Biochemist: The target is a VapC-type toxin from the TACK group.

Target sequence: MKYVLDSSAIINLISILGNKSIDLFKESLTSNLAYYKIGNFLWKMGREDLIKDFLNVLKFIHVESVNLNEEVLAIAIKEKLTYYDATYLFLSRKYNVTLVSDDKDLINKGAKKSSEVTL

Starting minibinder sequence: ERARIERRIARFSRALAQSKQRARELVAEGGPGAERELRLVNQLIKIIAGIIPYNLRQLEAQIKKEAQ

The predicted pose of the binder on its target:
């Protein structure tokens, strides 16, 4: 296990690595919140037809349900992040692995940009 | 913002071209392993190809916003 990915990282890693993204995804985990963000992304695009393609790609990423969690809330308050962003920082700290995100707030907290990830 | 969207579209276009090239290689290779990988590569191609028009619309909107 090498990475925690948020939804921005998942989408952008597909765009940067193409077919090679799968090898990286196999070594990665994300929060179940990423599914909701990607669902909303598909809805915004008007591309509901892509849902099965996304599901097949996403199944290579380990998914963890975090839900309502005292430690996540404490991180959100201390770091002045949304609860959503704090969830990914929580997972990164819990498993002691690199957080990959293209969200400015998470980058400011030490996340690596998707463009900085090498295979 | 405009330049950031332009860079994203360029990265997506390169990933699409690379994935299409990989698909051609897998078609030439043949066999059950290549066929399994080809199905996955085709799904990635479909995803990337679907995202590009969405990002082009975002770029058009940003250009119009900056022209006002």
């Amino acid at each position: 296990m090498k990475y925690v990915l948020d939804s921005s990282a998942i989408i952008n890693l597909i765009s940067i690595l193409g077919n090679k993204s799968i090898d990286l995804f196999k070594e990665s985990l994300t929060s179940n919140l990423a599914y909701y963000k990607i669902g909303n992304f598909l809805w915004k695009m008007g591309r509901e037809d892509l849902i099965k393609d996304f599901l097949n790609v996403l199944k290579f990423i380990h998914v963890e349900s975090v839900n309502l969690n005292e430690e996540v809330l404490a991180i959100a308050i201390k770091e002045k992040l949304t609860y959503y962003d704090a969830t990914y920082l929580f997972l990164s700290r819990k498993y002691n692995v690199t957080l990959v995100s293209d969200d400015k707030d998470l980058i400011n907290k030490g996340a690596k940009k998707s463009s900085e990830v090498t295979l | 913002e405009r330049a950031r969207i332009e860079r994203r579209i360029a990265r997506f276009s390169r990933a699409l071209a690379q994935s299409k090239q990989r698909a051609r290689e897998l078609v030439a290779e043949g066999g059950p392993g290549a066929e399994r990988e080809l199905r996955l590569v085709n799904q990635l191609i479909k995803i990337i190809a679907g995202i590009i028009p969405y990002n082009l619309r975002q770029l058009e909107a940003q250009i119009k916003k900056e022209a006002q």

All the structures and binding effects here come from computation, not from measurement.

What effect does Y54F+R57Y have on binding to the target?

Structural biologist: Binding is predicted to suffer, so the starting design remains our reference. Both edits lie in the binder's second helix. Phenylalanine keeps the tyrosine's contacts with target F41 and M45 and adds K44, while position 57 loses its light touch on target M45. Binder Q43 also loses its hydrogen bond to target N56. Neither edit can be blamed individually.

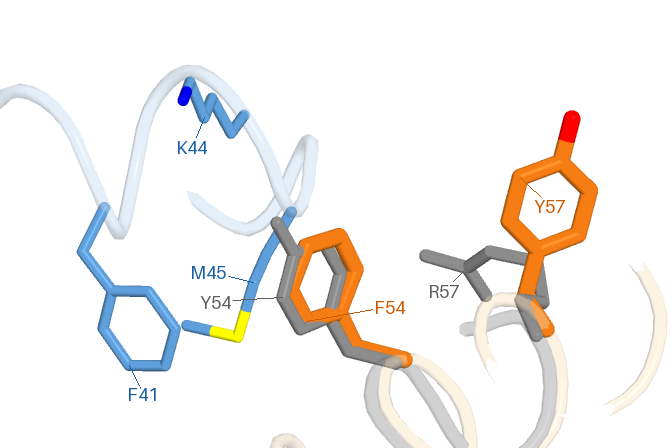
Y54F+R57Y near target F41, K44 and M45, with old side chains in gray, new ones in orange and target residues in blue. Dashes in these pictures mark polar contacts in a single prediction; some don't hold up in repeat predictions, and the text doesn't count them.

Biochemist: Would I47F be a step backward?

Structural biologist: Yes, predicted binding worsens. In the second helix, I47 nestles against target I14, D53, F54 and V57. Phenylalanine reaches target I11 but gives up D53 and V57, and binder L44 loses target I22. This largely hydrophobic patch seems to fit a compact branched chain better than a broad ring.

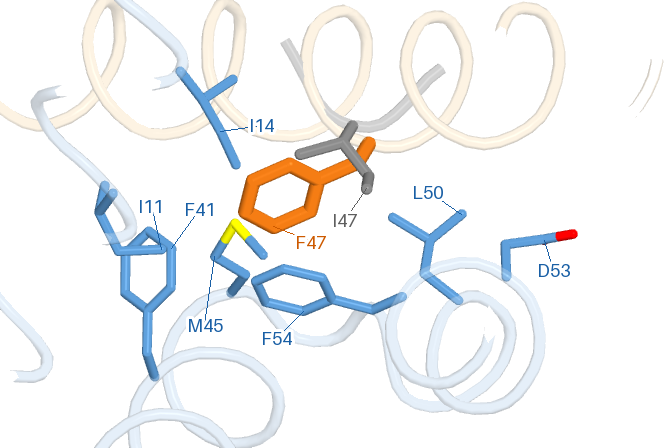
I47F among target I11, I14, D53 and F54.

Biochemist: Should Q43Y+Y54S count as a downgrade from the reference?

Structural biologist: No, it is essentially a lateral move in the predictions, and the reference stays. Tyrosine at 43 still lies against target D53 and N56, but without glutamine's hydrogen bonds to them. Serine at 54 loses target F41 and only grazes M45. The contacts don't explain why these losses cost so little.

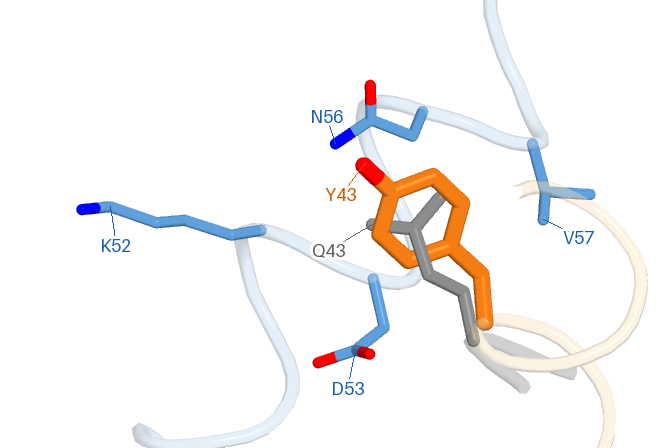
Q43Y beside target D53, N56 and V57.

Biochemist: How does S19Y affect the bound state?

Structural biologist: It is predicted to destabilise it. S19, in the first helix, hydrogen-bonds to the backbone of target N19. Tyrosine keeps that bond and adds others to the backbone of target I14 and G18. However, binder R22 loses target N19, and binder Q43 loses its hydrogen bonds to target D53 and N56. Accommodating the ring may disturb the rest of the interface.

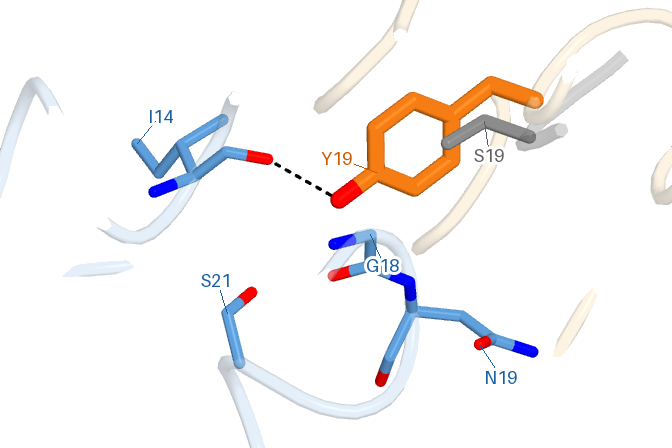
S19Y beside target I14, G18 and N19.

Biochemist: Is Q43R+L44H predicted to improve on the reference?

Structural biologist: No, it is a large step backward, with no reliable bound arrangement to inspect. In the reference, L44 sits against target I14, N19, I22 and V57. A polar histidine plausibly suits those mostly greasy surroundings poorly, though arginine replacing the hydrogen-bonding Q43 could also contribute.

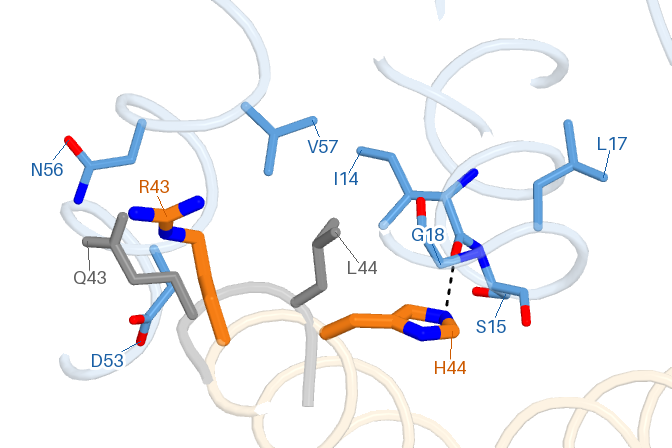
Q43R+L44H near target I14, D53, N56 and V57.

Biochemist: How would you characterise the effect of S19T?

Structural biologist: Predicted binding improves greatly, and this candidate becomes the reference. Threonine only brushes target G18 and N19, and serine's backbone hydrogen bond is gone. The gains are elsewhere: binder F12 meets target I16, and binder I48 meets target S15. A small branched residue may seat the helices better, but the contacts don't fully explain so large a gain.

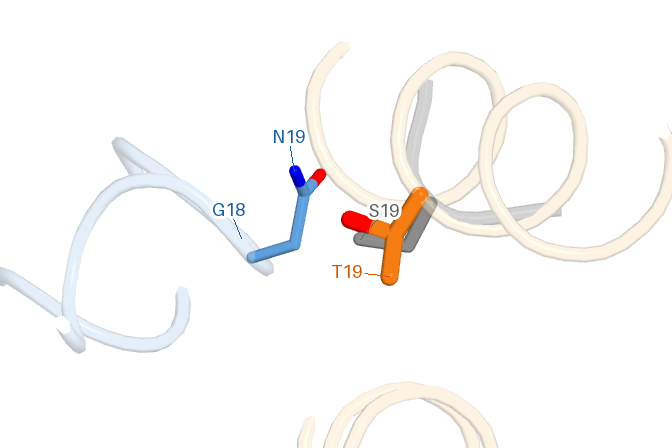
S19T next to target G18 and N19.

Biochemist: Would I48F set the binder back?

Structural biologist: Yes, predicted binding worsens sharply. Phenylalanine touches target I14 and S15, just as the isoleucine in the second helix does. But R11, F12 and A15 in the binder's first helix all lose target I16. I infer that the ring is too bulky here and shifts the neighbouring helix.

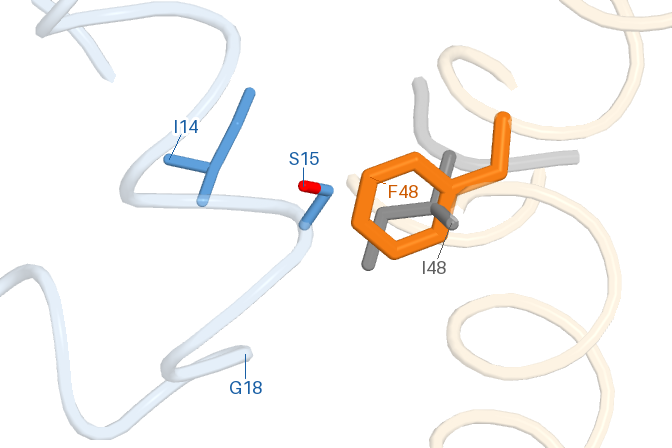
I48F against target I14 and S15.

Biochemist: Should we consider L40M+G50Q+I51Y a downgrade?

Structural biologist: Yes, a severe one in the predictions, and the binder's placement becomes uncertain. In the reference, L40 rests against target I22 and F60, I51 meets target F41 and M45, and G50 skims target M45, R47 and L50. Enlarging both 50 and 51 could crowd this stretch of the second helix, but the edits can't be separated.

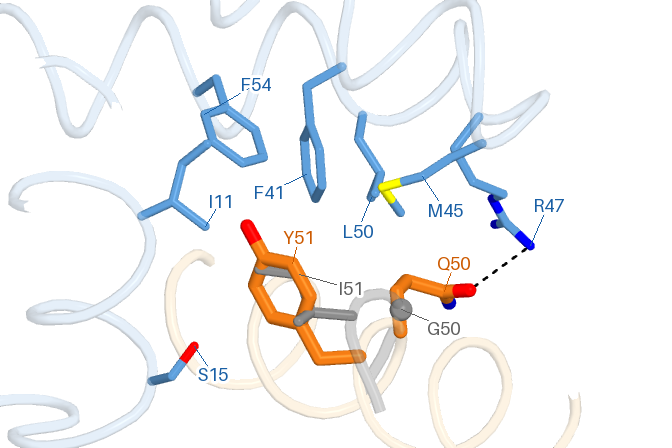
G50Q+I51Y near target F41, M45, R47 and L50.

Biochemist: What does Q43M+L44Y do to the bound state?

Structural biologist: The modelled complex is destabilised. Methionine stays against target D53 and N56 but cannot reproduce glutamine's hydrogen bonds. Tyrosine keeps leucine's partners, adds target G18 and hydrogen-bonds to target S21. Meanwhile binder R11 loses target I16, and binder R22 loses target N19. Either the lost polarity or the added bulk could outweigh the new contacts.

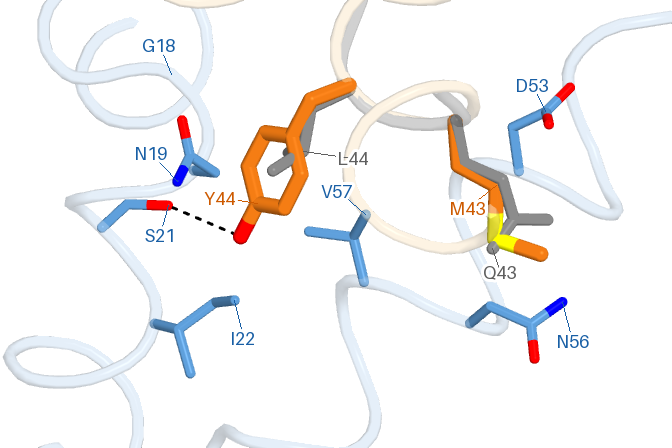
Q43M+L44Y with target G18, S21, D53 and N56.

Biochemist: Does Q18M+K46R come out ahead of the reference?

Structural biologist: Yes, it is a predicted improvement, and both edits are carried forward. In the first helix, Q18 hardly reaches target N19, whereas methionine finds a hydrophobic partner in target L17. In the second, arginine keeps lysine's salt bridge to target D53, though it loses L50. Binder T19 also gains a hydrogen bond to the backbone of target N19. Either edit could be responsible.

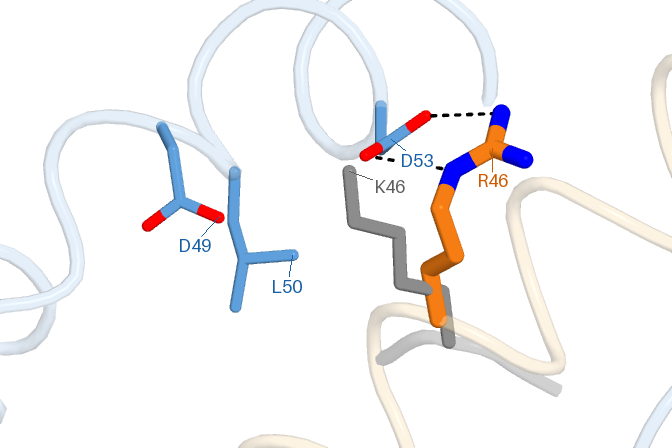
K46R beside target D49, L50 and D53.

Biochemist: And the effect of Y54W on binding?

Structural biologist: Predicted binding is about unchanged, so the reference keeps its tyrosine. Both rings lie against target F41 and M45. The larger one finds no new partner, which suggests this spot has room for bulk but does not reward it.

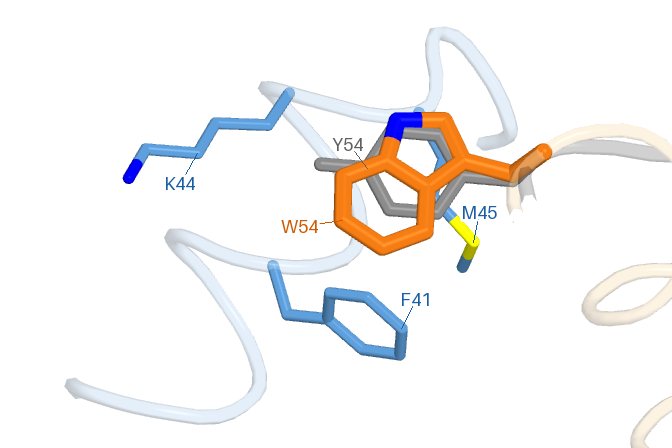
Y54W against target F41, K44 and M45.

Biochemist: Would T19Y be a step backward?

Structural biologist: Yes, predicted binding is far worse. Tyrosine trades threonine's hydrogen bond to the backbone of target N19 for bonds to the backbone of I14 and G18. Binder M18 loses target L17, and binder L40 loses target V57. As with S19Y, the ring gains contacts locally while others vanish, suggesting that a small residue fits best beside the target's G18 loop.

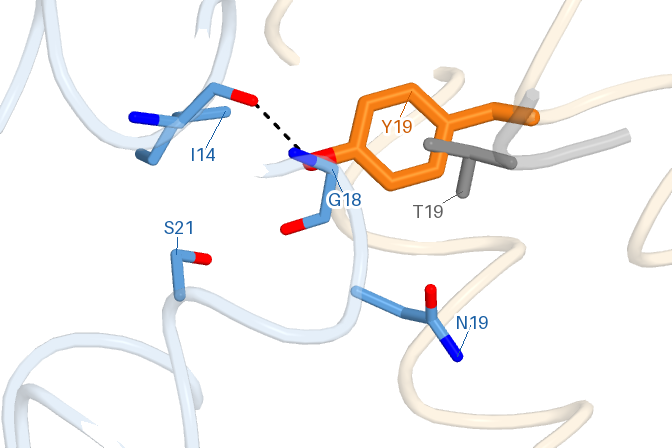
T19Y beside target I14, G18 and N19.

Biochemist: Is R46K+I47W+I51M a downgrade from the reference?

Structural biologist: Yes, a large predicted downgrade. Lysine touches target D53 without the salt bridge, tryptophan gains target I14 and L58 but loses D53, and methionine keeps target F41 but loses M45. Binder Q43 also loses its hydrogen bond to target D53. Given I47F, I suspect the large ring, though this candidate doesn't isolate it.

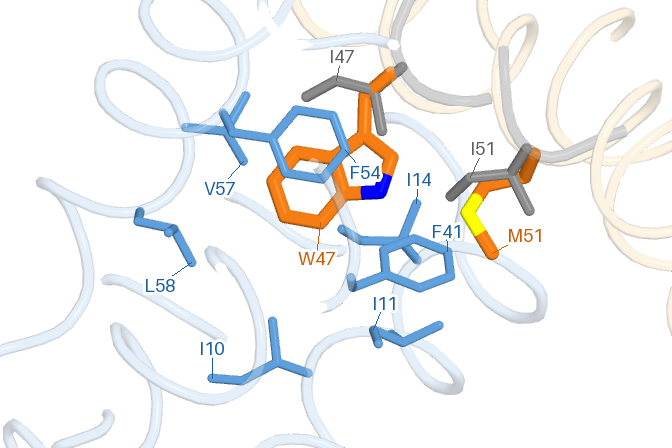
I47W+I51M among target I14, F41, F54, V57 and L58.

Biochemist: How does the bound state respond to T19P+R22K?

Structural biologist: It is predicted to be less stable. Proline makes only glancing contact with target G18 and N19, losing threonine's hydrogen bond, while lysine touches target N19 as arginine does. Binder M18 loses target L17. Proline lacks a backbone NH and may distort the first helix, although the lysine could share the blame.

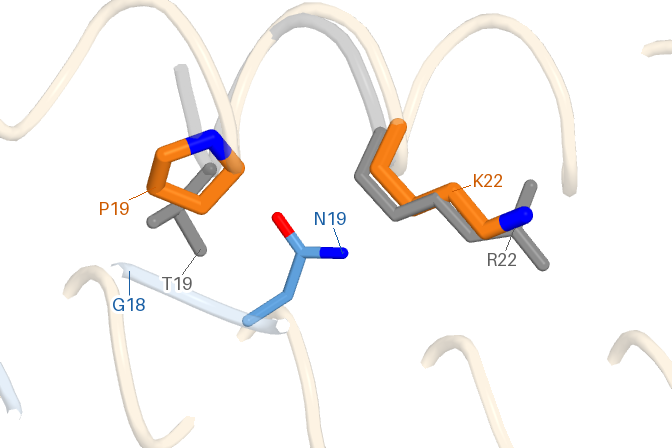
T19P+R22K next to target G18 and N19.

Biochemist: Is V41I+P53A+N55L predicted to be an improvement?

Structural biologist: Yes, and it becomes the reference with all three edits. Valine at 41 just grazes target N19, and isoleucine grazes I22 as well. Positions 53 and 55 make no lasting contact with the target before or after. Binder T19 settles against target N19, but the contacts explain little. Alanine and leucine favour helices more than proline and asparagine do, so a steadier second helix is one possibility.

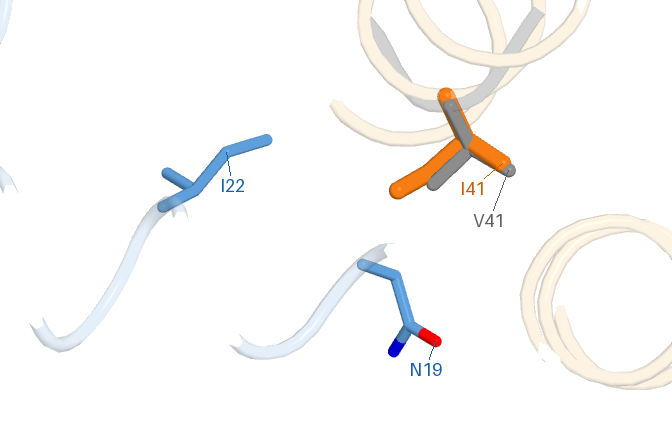
V41I near target N19 and I22.

Biochemist: What effect does F12Y+I47K have?

Structural biologist: Predicted binding suffers badly, and no trustworthy pose emerges. In the reference, F12 in the first helix lies against target I11 and S15, and I47 against target D53, F54 and V57. Despite the nearby aspartate, burying a lysine in that mostly hydrophobic patch is probably costly. The added hydroxyl at 12 can't be judged separately.

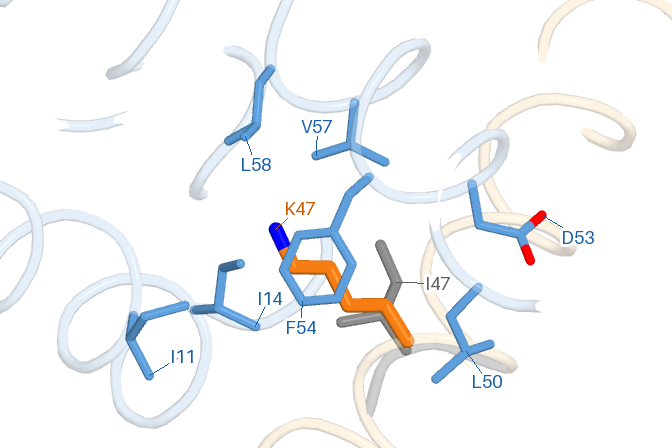
I47K, overlaid on the reference's pose, among target I14, D53, F54 and V57.

Biochemist: Would I41S+R46K lose ground?

Structural biologist: Yes, predicted binding worsens. Serine replaces isoleucine's light contacts with a hydrogen bond to target N19, and lysine keeps the salt bridge to target D53 while adding L50. However, binder T19 loses its hold on target N19, and binder L40 loses target I22. Serine may compete for that asparagine, but the lysine could matter too.

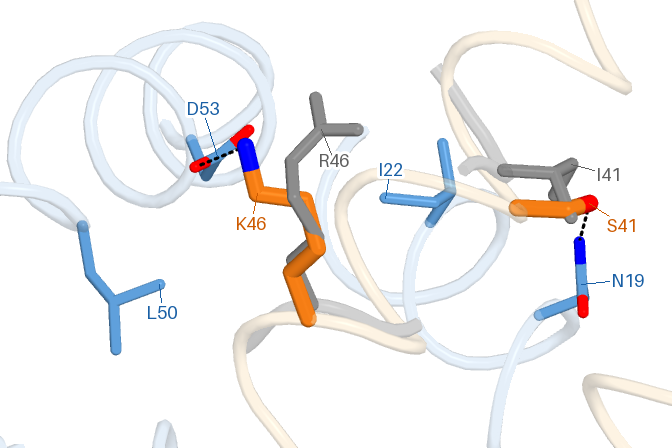
I41S+R46K with target N19, I22, L50 and D53.

Biochemist: Should F12L be considered a downgrade?

Structural biologist: Yes, it is a predicted downgrade. Phenylalanine spans target I11 and S15, while leucine keeps only S15. The smaller side chain apparently cannot reach the hydrophobic partner, so here the ring seems useful.

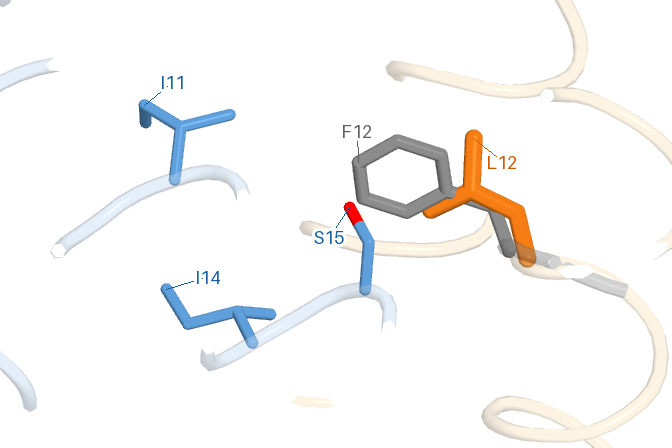
F12L beside target I11, I14 and S15.

Biochemist: What is the impact of R8H+Q43L on the bound state?

Structural biologist: It is strongly destabilised in the predictions. Histidine, in the first helix, loses arginine's faint contact with target I11 and N12. Leucine still touches target D53 and N56 but cannot hydrogen-bond to them. Binder L40 also loses target V57, and binder L44 loses target I14. The lost bonds may contribute, yet Q43Y+Y54S gave them up at little cost, so they are unlikely to be the whole story.

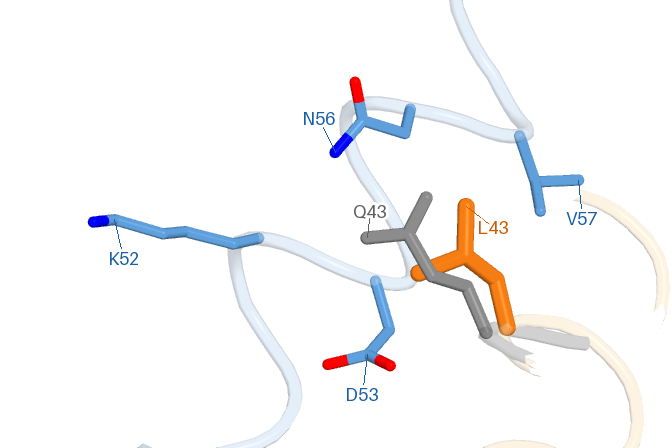
Q43L beside target D53, N56 and V57.

Biochemist: Which design is best overall?

Structural biologist: The reference carrying Q18M+S19T+V41I+K46R+P53A+N55L. It is predicted to bind far better than the starting design, with a confidently modelled interface.

Final sequence: ERARIERRIARFSRALAMTKQRARELVAEGGPGAERELRLINQLIRIIAGIIAYLLRQLEAQIKKEAQ

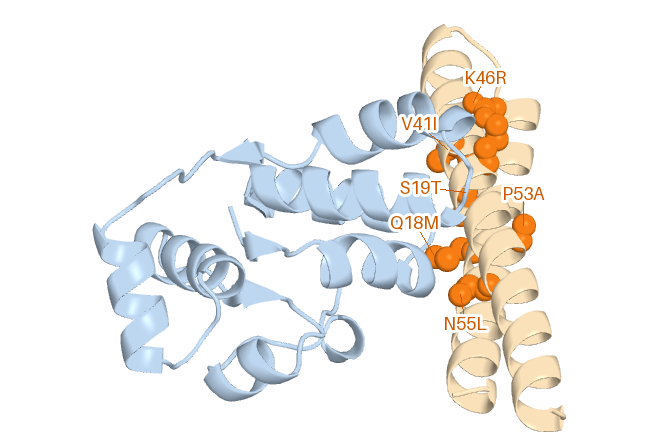
The whole final complex, with the target in pale blue, the binder in pale orange and side chains that differ from the start as orange spheres.

Biochemist: What does this target want from a binder?

Structural biologist: The predictions favour a row of branched hydrophobic side chains along the second helix. Binder L40, L44, I47, I48 and I51 together cover target I14, I22, F41, F54, V57 and F60. Beside them, binder Q43 hydrogen-bonds to target D53 and N56, and a positive residue at 46 pairs with D53, though neither is shown to be essential by itself. Further along, binder 54 accepts tyrosine or tryptophan against target F41 and M45, and binder R57 hydrogen-bonds to the backbone of M45.

On the first helix, the predictions favour phenylalanine at 12, reaching target I11, and threonine at 19 against target N19, the clearest single gain. Binder R11, A15 and R22 add contacts with target I16, S15 and N19. Helix-friendly residues away from the interface may help as well.

They disfavour aromatic rings at binder 19, 47 and 48, and a leucine at 12. With less certainty, because those edits came in combination, they also argue against polar or charged residues at 44 and 47, extra bulk at 50 and 51, and proline within a helix. Throughout, a side chain that preserves its neighbours' fit tends to fare better in the predictions than one that simply touches more of the target.